# Substitutions in a minibinder against a Chloroflexota glyoxalase-family protein

Our target is a glyoxalase/bleomycin resistance protein/dioxygenase from Chloroflexota.

Here is the target sequence: MFTKIGTITIGVSDQDKALDFYVHKLGFEKVDDQPMSETERWLEIALPGTQTHIMLGLRGQSGGNATGMTGFVLHTDNIEETCATLKARGVTLTQELTTQPWGKWAQFADLDNNEFGIWAPAW

And here is the starting minibinder: PTQKDYEVIARPLSDEELLIIHNAALIDLWKYNRQLEAGEKGAQPFYDENFKIASGVFQVMMENQ

Predicted complex (target, then binder):
């Protein structure tokens, strides 16, 4: 049977600008960057020490056409510090940090309006 | 029947499988939270179900560490 989720895709309008955003604002690292076509390259990023790669694909091509909530949720050891850092770096929080019975929750958007949840336990 | 015939054929979910389930439950919890704030009271049973899922999955994730 399946053993892991190897690669997931996020659609972007500009692979260079998206790469810069994910690396410098969100702390990802580039893990693969190969020619694919005359207009698009195979560009993968990952959080350090994790197995799942994100492929940054061009919208209308390998990245599809979806916008809005991606369904991906990022965990952090200190959600208050993470949210403050994101805001200081100019990242748009589409949902400000809130404490709920099921944990602390926030949301942010990348340059292309792909939205991610941020979660941490409240206890 | 042998002793093997009574073994429960169940395996623990992988860290990735647990994360997928937890992610889905959290996204739904936020959605139903927004619906409840907007007065859509029919969302309450779905909120409650996903709260149990998220809590249960998180407990298993902590036990696996």
């Amino acid at each position: 049977m399946f053993t892991k989720i190897g690669t997931i895709t996020i659609g972007v309008s500009d692979q260079d600008k998206a790469l810069d955003f994910y690396v410098h604002k969100l702390g990802f690292e580039k893990v693969d960057d190969q020619p694919m076509s005359e207009t698009e390259r195979w560009l993968e990023i990952a959080l350090p020490g994790t197995q799942t790669h994100i492929m940054l694909g061009l919208r209308g091509q390998s990245g599809g056409n979806a916008t809005g909530m991606t369904g991906f949720v990022l965990h952090t050891d200190n959600i208050e510090e993470t949210c403050a850092t994101l805001k200081a770096r100019g990242v748009t929080l589409t949902q400000e940090l809130t404490t709920q019975p099921w944990g602390k929750w926030a949301q942010f958007a990348d340059l292309d309006n792909n939205e991610f949840g941020i979660w941490a336990p409240a206890w | 029947p042998t002793q093997k015939d009574y073994e429960v054929i169940a395996r623990p979910l992988s860290d990735e499988e647990l994360l997928i389930i937890h992610n889905a439950a959290l996204i739904d919890l936020w959605k139903y939270n927004r619906q409840l704030e907007a007065g859509e009271k029919g969302a309450q049973p779905f909120y409650d179900e996903n709260f149990k899922i998220a809590s249960g999955v998180f407990q298993v994730m902590m036990e696996n560490q």

Every structure and binding effect we discuss comes from computation rather than measurement.

## L29Y

We compare each variant with the best design so far, the reference, which for now is the starting design. Of the two, the reference and the L29Y variant, the better predicted binder is the reference, by far. Binder L29, on helix 2, rests against target W102. With tyrosine there, no reliable binding pose emerges, so we can only infer that its rigid, hydroxyl-tipped ring fits this spot less well than leucine.

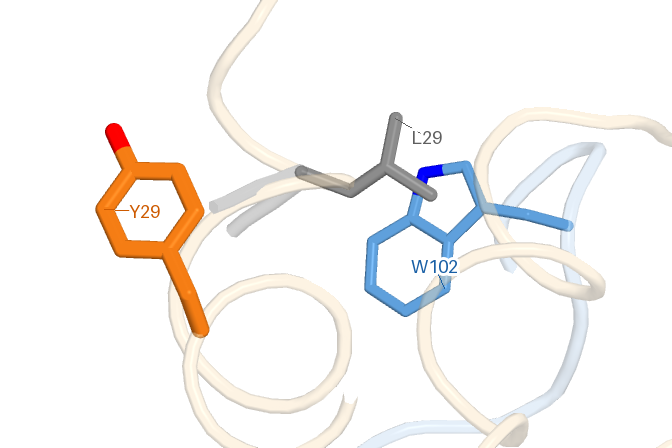
L29Y is laid onto the earlier design's pose beside target W102, with the old side chain gray, the new one orange and the target blue. Each close-up shows one of several predicted models, with close polar atoms joined by dashes; the description keeps to bonds found in a majority of the models.

## I20F

What we model here is I20F, and it appears to leave binding about the same. On helix 2, the binder's isoleucine touches target I5, whereas phenylalanine finds no lasting partner. Losing that hydrophobic contact costs little, which suggests it is peripheral. We keep I20.

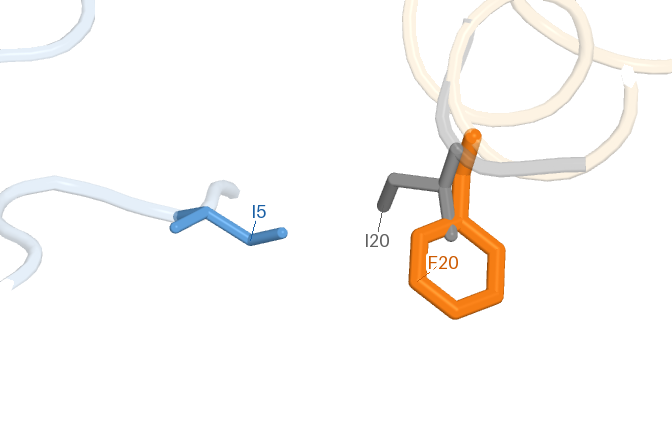
I20F is shown with target I5.

## L29M

The L29M variant, set against the reference, is a weaker predicted binder. Methionine is hydrophobic like the leucine that meets target W102, yet the variant cannot be placed with confidence. Hydrophobicity alone seems insufficient, and side-chain shape probably matters too.

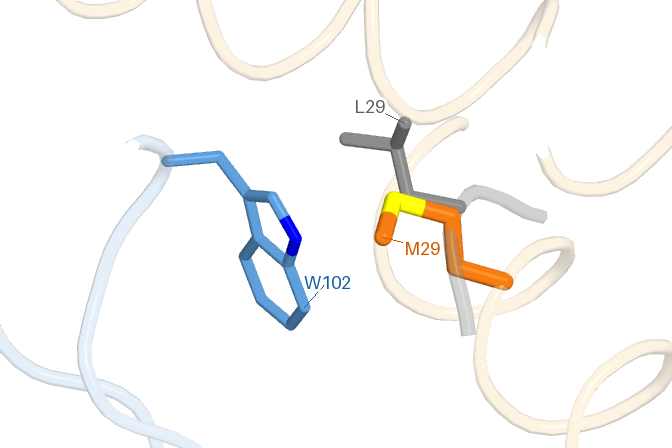
L29M is shown beside target W102.

## F51M

Against the reference, F51M is predicted to make a poorer binder. Binder F51, on helix 3, lies against target P101 and W102, and both proline and tryptophan are natural partners for an aromatic face. Flexible methionine lacks that face, which may be why this variant has no dependable pose.

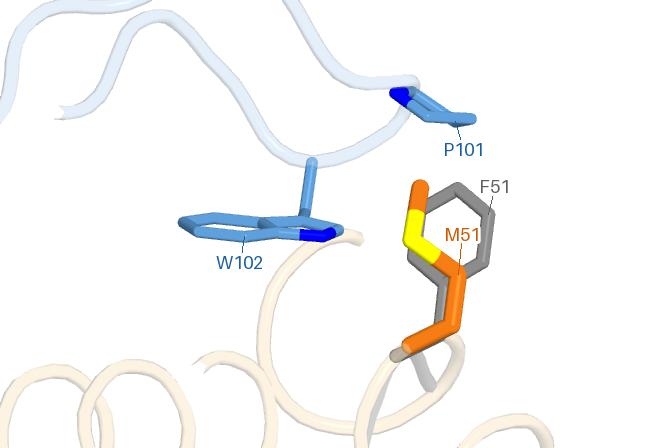
F51M appears with target P101 and W102.

## M61L

With M61L in place, the binder appears to match the reference in predicted binding. Binder M61, on helix 3, only grazes target H75, and leucine makes no persistent contact. Elsewhere, binder N33 gains a hydrogen bond to target Q100, with no evident net benefit. We keep M61.

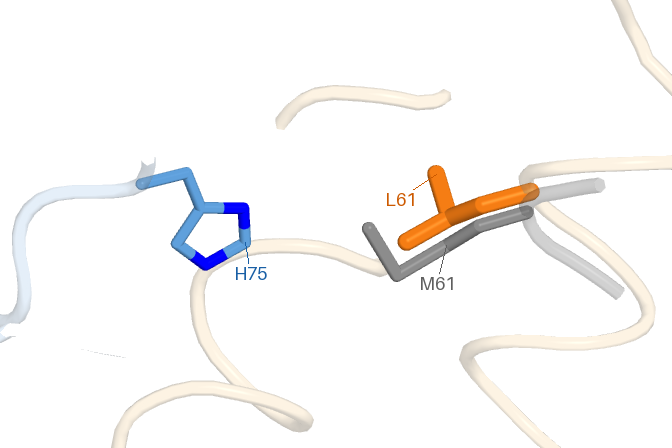
M61L is shown with target H75.

## W30Q

The predicted interface for W30Q is likely worse than that of the reference. From helix 2, binder W30 presses against target Q95, T98, W102 and W105 and hydrogen-bonds to Q107. Glutamine offers hydrogen bonds but gives up the broad ring. The variant has no well-defined pose, so we cannot tell which contacts survive.

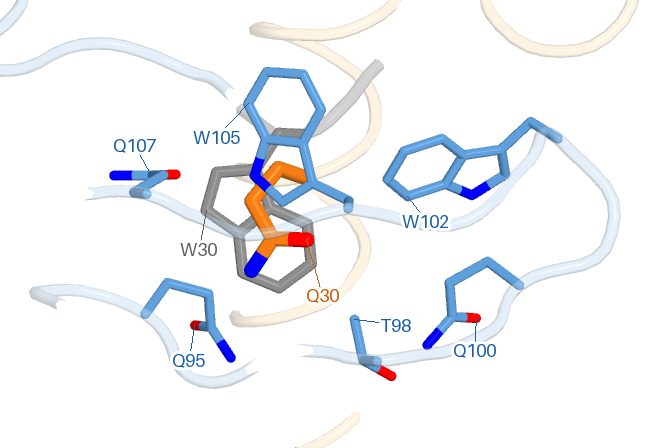
W30Q is shown among target Q95, T98, Q100, W102, W105 and Q107.

## Y47W

Between the reference and the Y47W variant, the prediction favors the reference. Binder Y47, on helix 3, both leans on target W102 and hydrogen-bonds to it. Tryptophan stays aromatic but adds bulk and removes the hydroxyl, and either change could explain why the binder's placement becomes uncertain.

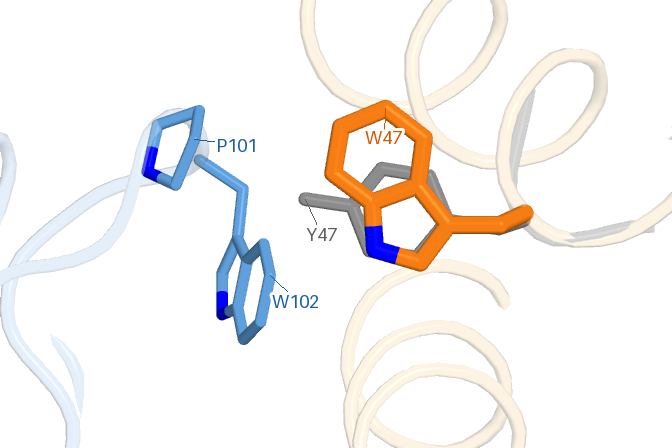
Y47W appears beside target P101 and W102.

## Y47E

In this case we model Y47E, and it appears to impair binding. Glutamate could accept a hydrogen bond from target W102, but it brings a charge and has no ring to lay against that residue. No convincing pose results. Taken with Y47W, this suggests that tyrosine's combination of ring and hydroxyl matters.

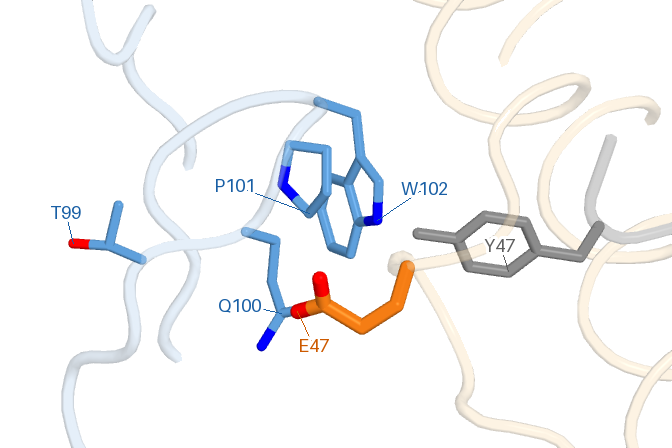
Y47E is laid onto the earlier design's pose near target T99, Q100, P101 and W102.

## L29W

The L29W variant, set against the reference, is a roughly equivalent binder in the prediction. Tryptophan reaches target W105 as well as leucine's partner W102, and the pose shifts. Binder H22 gains a hydrogen bond to the target's W102 backbone, and binder W30 picks up target M69 and G71. Meanwhile, binder E16 lets go of target K4 and I5, and binder I20 also loses I5. Gains and losses seem to cancel, and we keep L29.

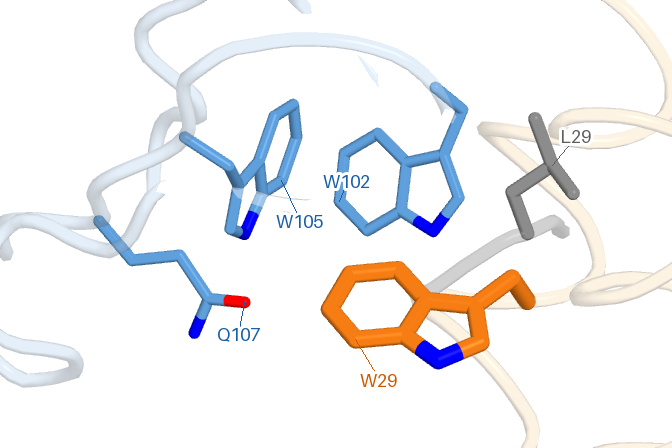
L29W is shown with target W102, W105 and Q107.

## W30N

Against the reference, W30N is predicted to give a better binder. Asparagine retains the contacts with target W102 and W105 and the hydrogen bond to Q107. It gives up target T98, and forms a hydrogen bond to Q95 where tryptophan simply rested against it. Since glutamine carries the same amide and fares worse, asparagine's shorter reach probably positions that group better. We carry W30N forward as the new reference.

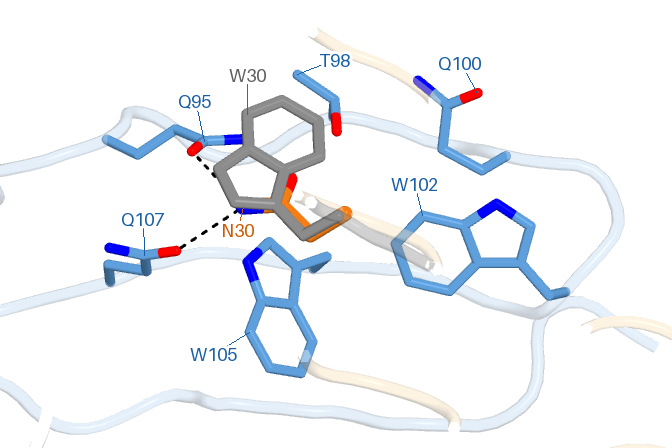
W30N is shown among target Q95, T98, Q100, W102, W105 and Q107.

## L29K

With L29K in place, the modeled binder falls far short of the reference. Leucine's contact with target W102 gives way to a complex with no trustworthy arrangement. A plausible reading is that a flexible, charged side chain, which is costly to pull from water, makes a poor cover for this ring.

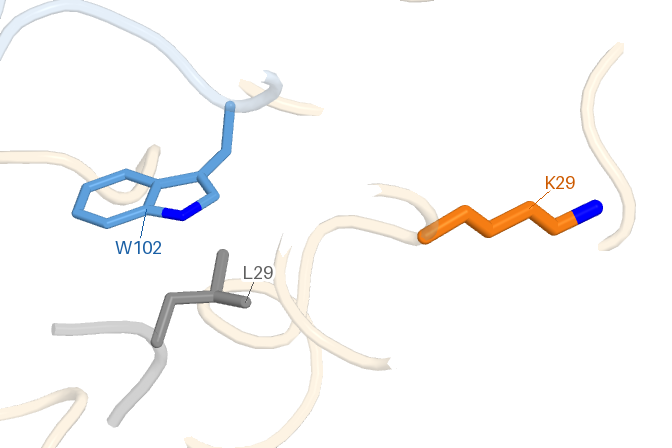
L29K is laid onto the earlier design's pose beside target W102.

## H22F

For H22F, the computed interface is likely better than the reference's. On helix 2, the binder's histidine touches target W119, while phenylalanine touches both W119 and H75. Binder N23 also gains a hydrogen bond to target H75, although binder E16 and I20 stop packing against target K4 and I5, respectively. The larger, nonpolar ring presumably fills this aromatic patch better. H22F joins W30N in the reference.

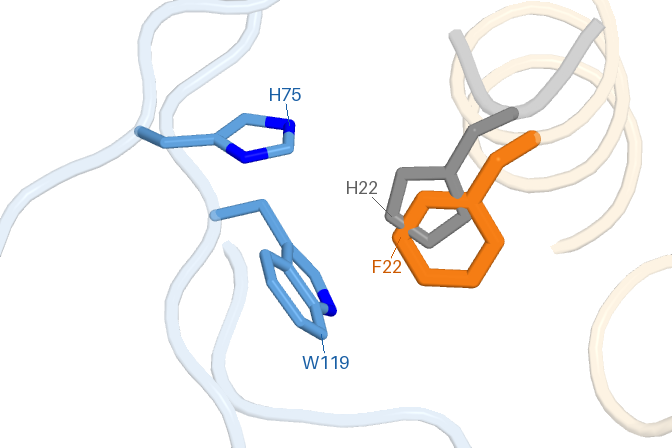
H22F appears with target H75 and W119.

## N30W

Of the reference and the N30W variant, the reference is predicted to bind far better. In the current reference, binder N30 hydrogen-bonds to target Q95, W105 and Q107 while nestling against W102 and W105. The restored tryptophan touches W105 and Q107 but hydrogen-bonds only to Q107. This reversal supports the idea that the polar network is worth more than bulk.

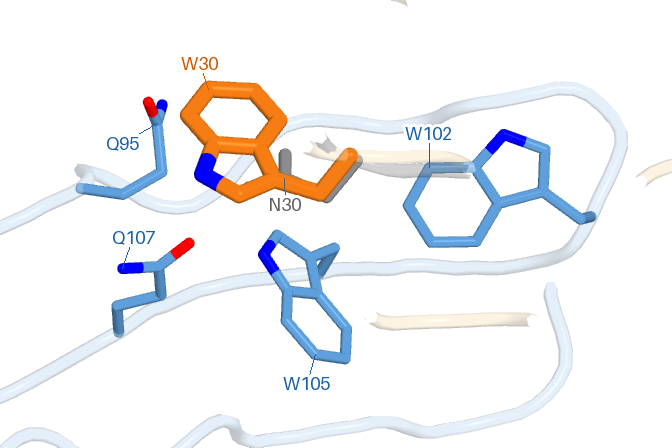
N30W is shown with target Q95, W102, W105 and Q107.

## F58Y

Here we model F58Y, and it appears to enhance binding. This binder position, on helix 3, sits against target W119 and W123 before and after, so the contacts do not explain the gain. Perhaps the hydroxyl suits a partly exposed edge. We add F58Y to the reference, alongside H22F and W30N.

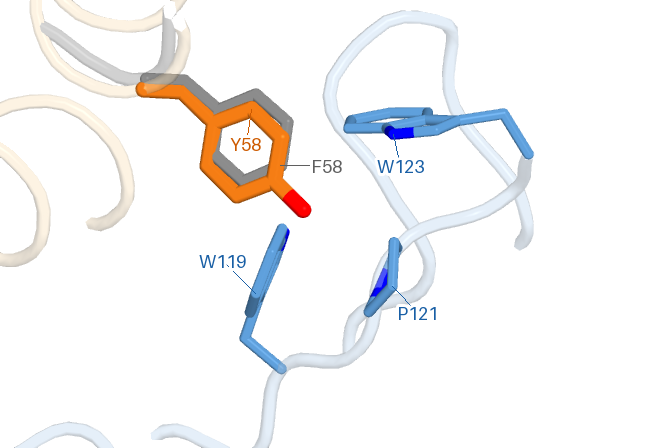
F58Y appears with target W119, P121 and W123.

## E16Q

Set against the reference, the E16Q variant is expected to bind about equally well. From helix 2, either side chain lies along target K4 and I5 and hydrogen-bonds to the I5 backbone. The negative charge therefore seems dispensable, despite the nearby lysine. We keep E16.

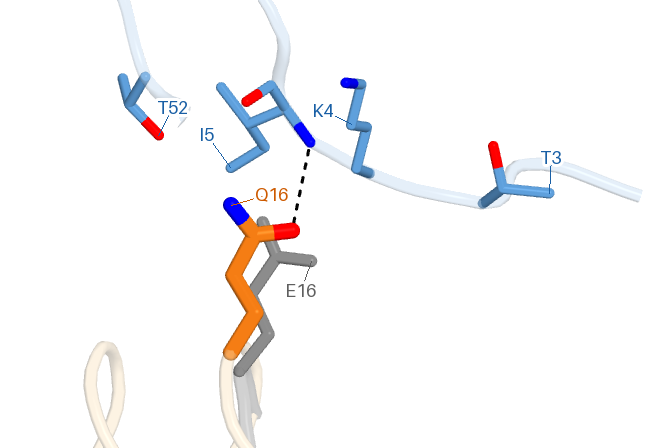
E16Q is shown near target T3, K4, I5 and T52.

## N30Y

Against the reference, N30Y is predicted to leave us a far poorer binder. Tyrosine spreads across target Q95, W102, W105 and Q107 and keeps the hydrogen bond to Q95, but asparagine's bonds to W105 and Q107 disappear. Wider contact apparently cannot replace well-placed polar partners.

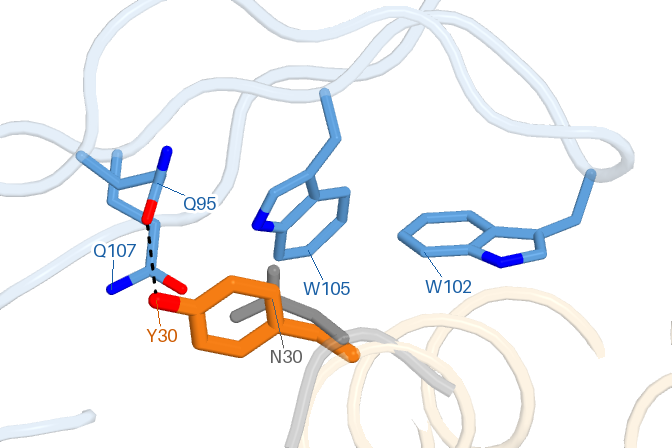
N30Y is shown among target Q95, W102, W105 and Q107.

## F51I

With F51I in place, the binder is predicted to underperform the reference. Isoleucine still touches target W102 but loses phenylalanine's contact with P101, and binder I27 loses target W105. As with methionine, an aliphatic side chain seems a poor stand-in for a ring spanning both neighbors.

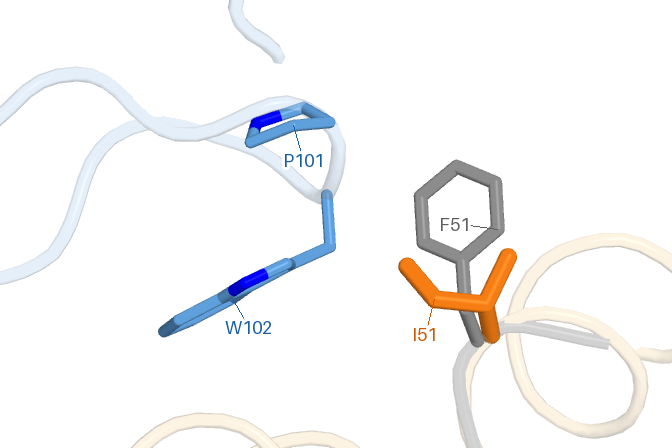
F51I appears beside target P101 and W102.

## N23V

The modeled interface for N23V is likely far worse than that of the reference. Binder N23, on helix 2, rests on target V73 and hydrogen-bonds to H75. Valine's side chain cannot make that bond, and its branching near the backbone is awkward in a helix. Either could contribute, but without a settled pose the cause stays open.

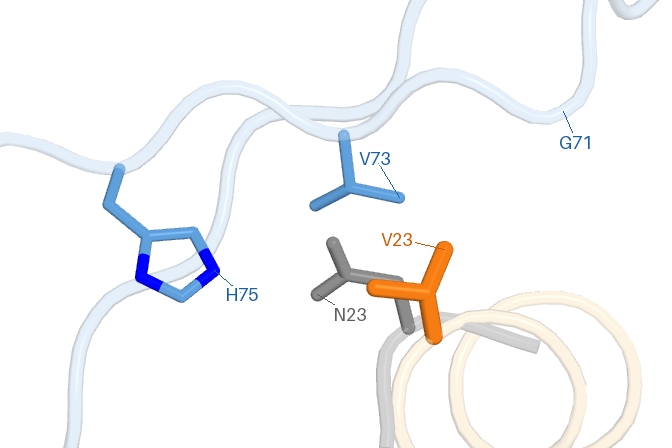
N23V is shown with target G71, V73 and H75.

## H22F, W30N and F58Y together

The best design of the series carries these three substitutions. It is predicted to bind far better than the start, with a confidently modeled interface.

Here is its sequence: PTQKDYEVIARPLSDEELLIIFNAALIDLNKYNRQLEAGEKGAQPFYDENFKIASGVYQVMMENQ

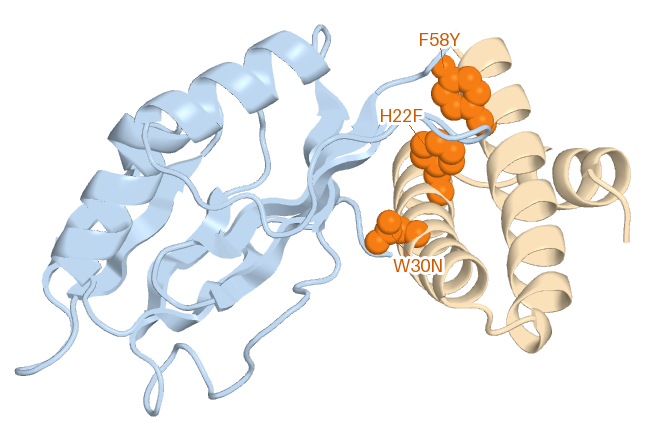
The whole final complex shows the target in pale blue, the binder in pale orange and the side chains that differ from the start as orange spheres.

So what does this target want? The predictions favor hydrophobic cover for its tryptophans, with short amides placed among the nonpolar groups. On binder helix 2, that means asparagine at 30, bonding to target Q95, W105 and Q107, and asparagine at 23, bonding to target H75. It also means phenylalanine at 22, against target H75 and W119, and leucine at 29, against target W102. Binder L26 and I27 add hydrophobic contact, and binder R34 bonds to target Q95, though no variant tests these three.

On helix 3, the predictions favor specific aromatics: tyrosine at 47 for target W102, phenylalanine at 51 for target P101 and W102, and tyrosine at 58 for target W119 and W123. Binder positions 16, 20 and 61 tolerate the one substitution tried at each.

The predictions steer us away from glutamine or large rings at 30, valine at 23, tryptophan or glutamate at 47, and methionine or isoleucine at 51. At 29 they disfavor methionine and especially tyrosine and lysine, while tryptophan only breaks even, with a shifted pose.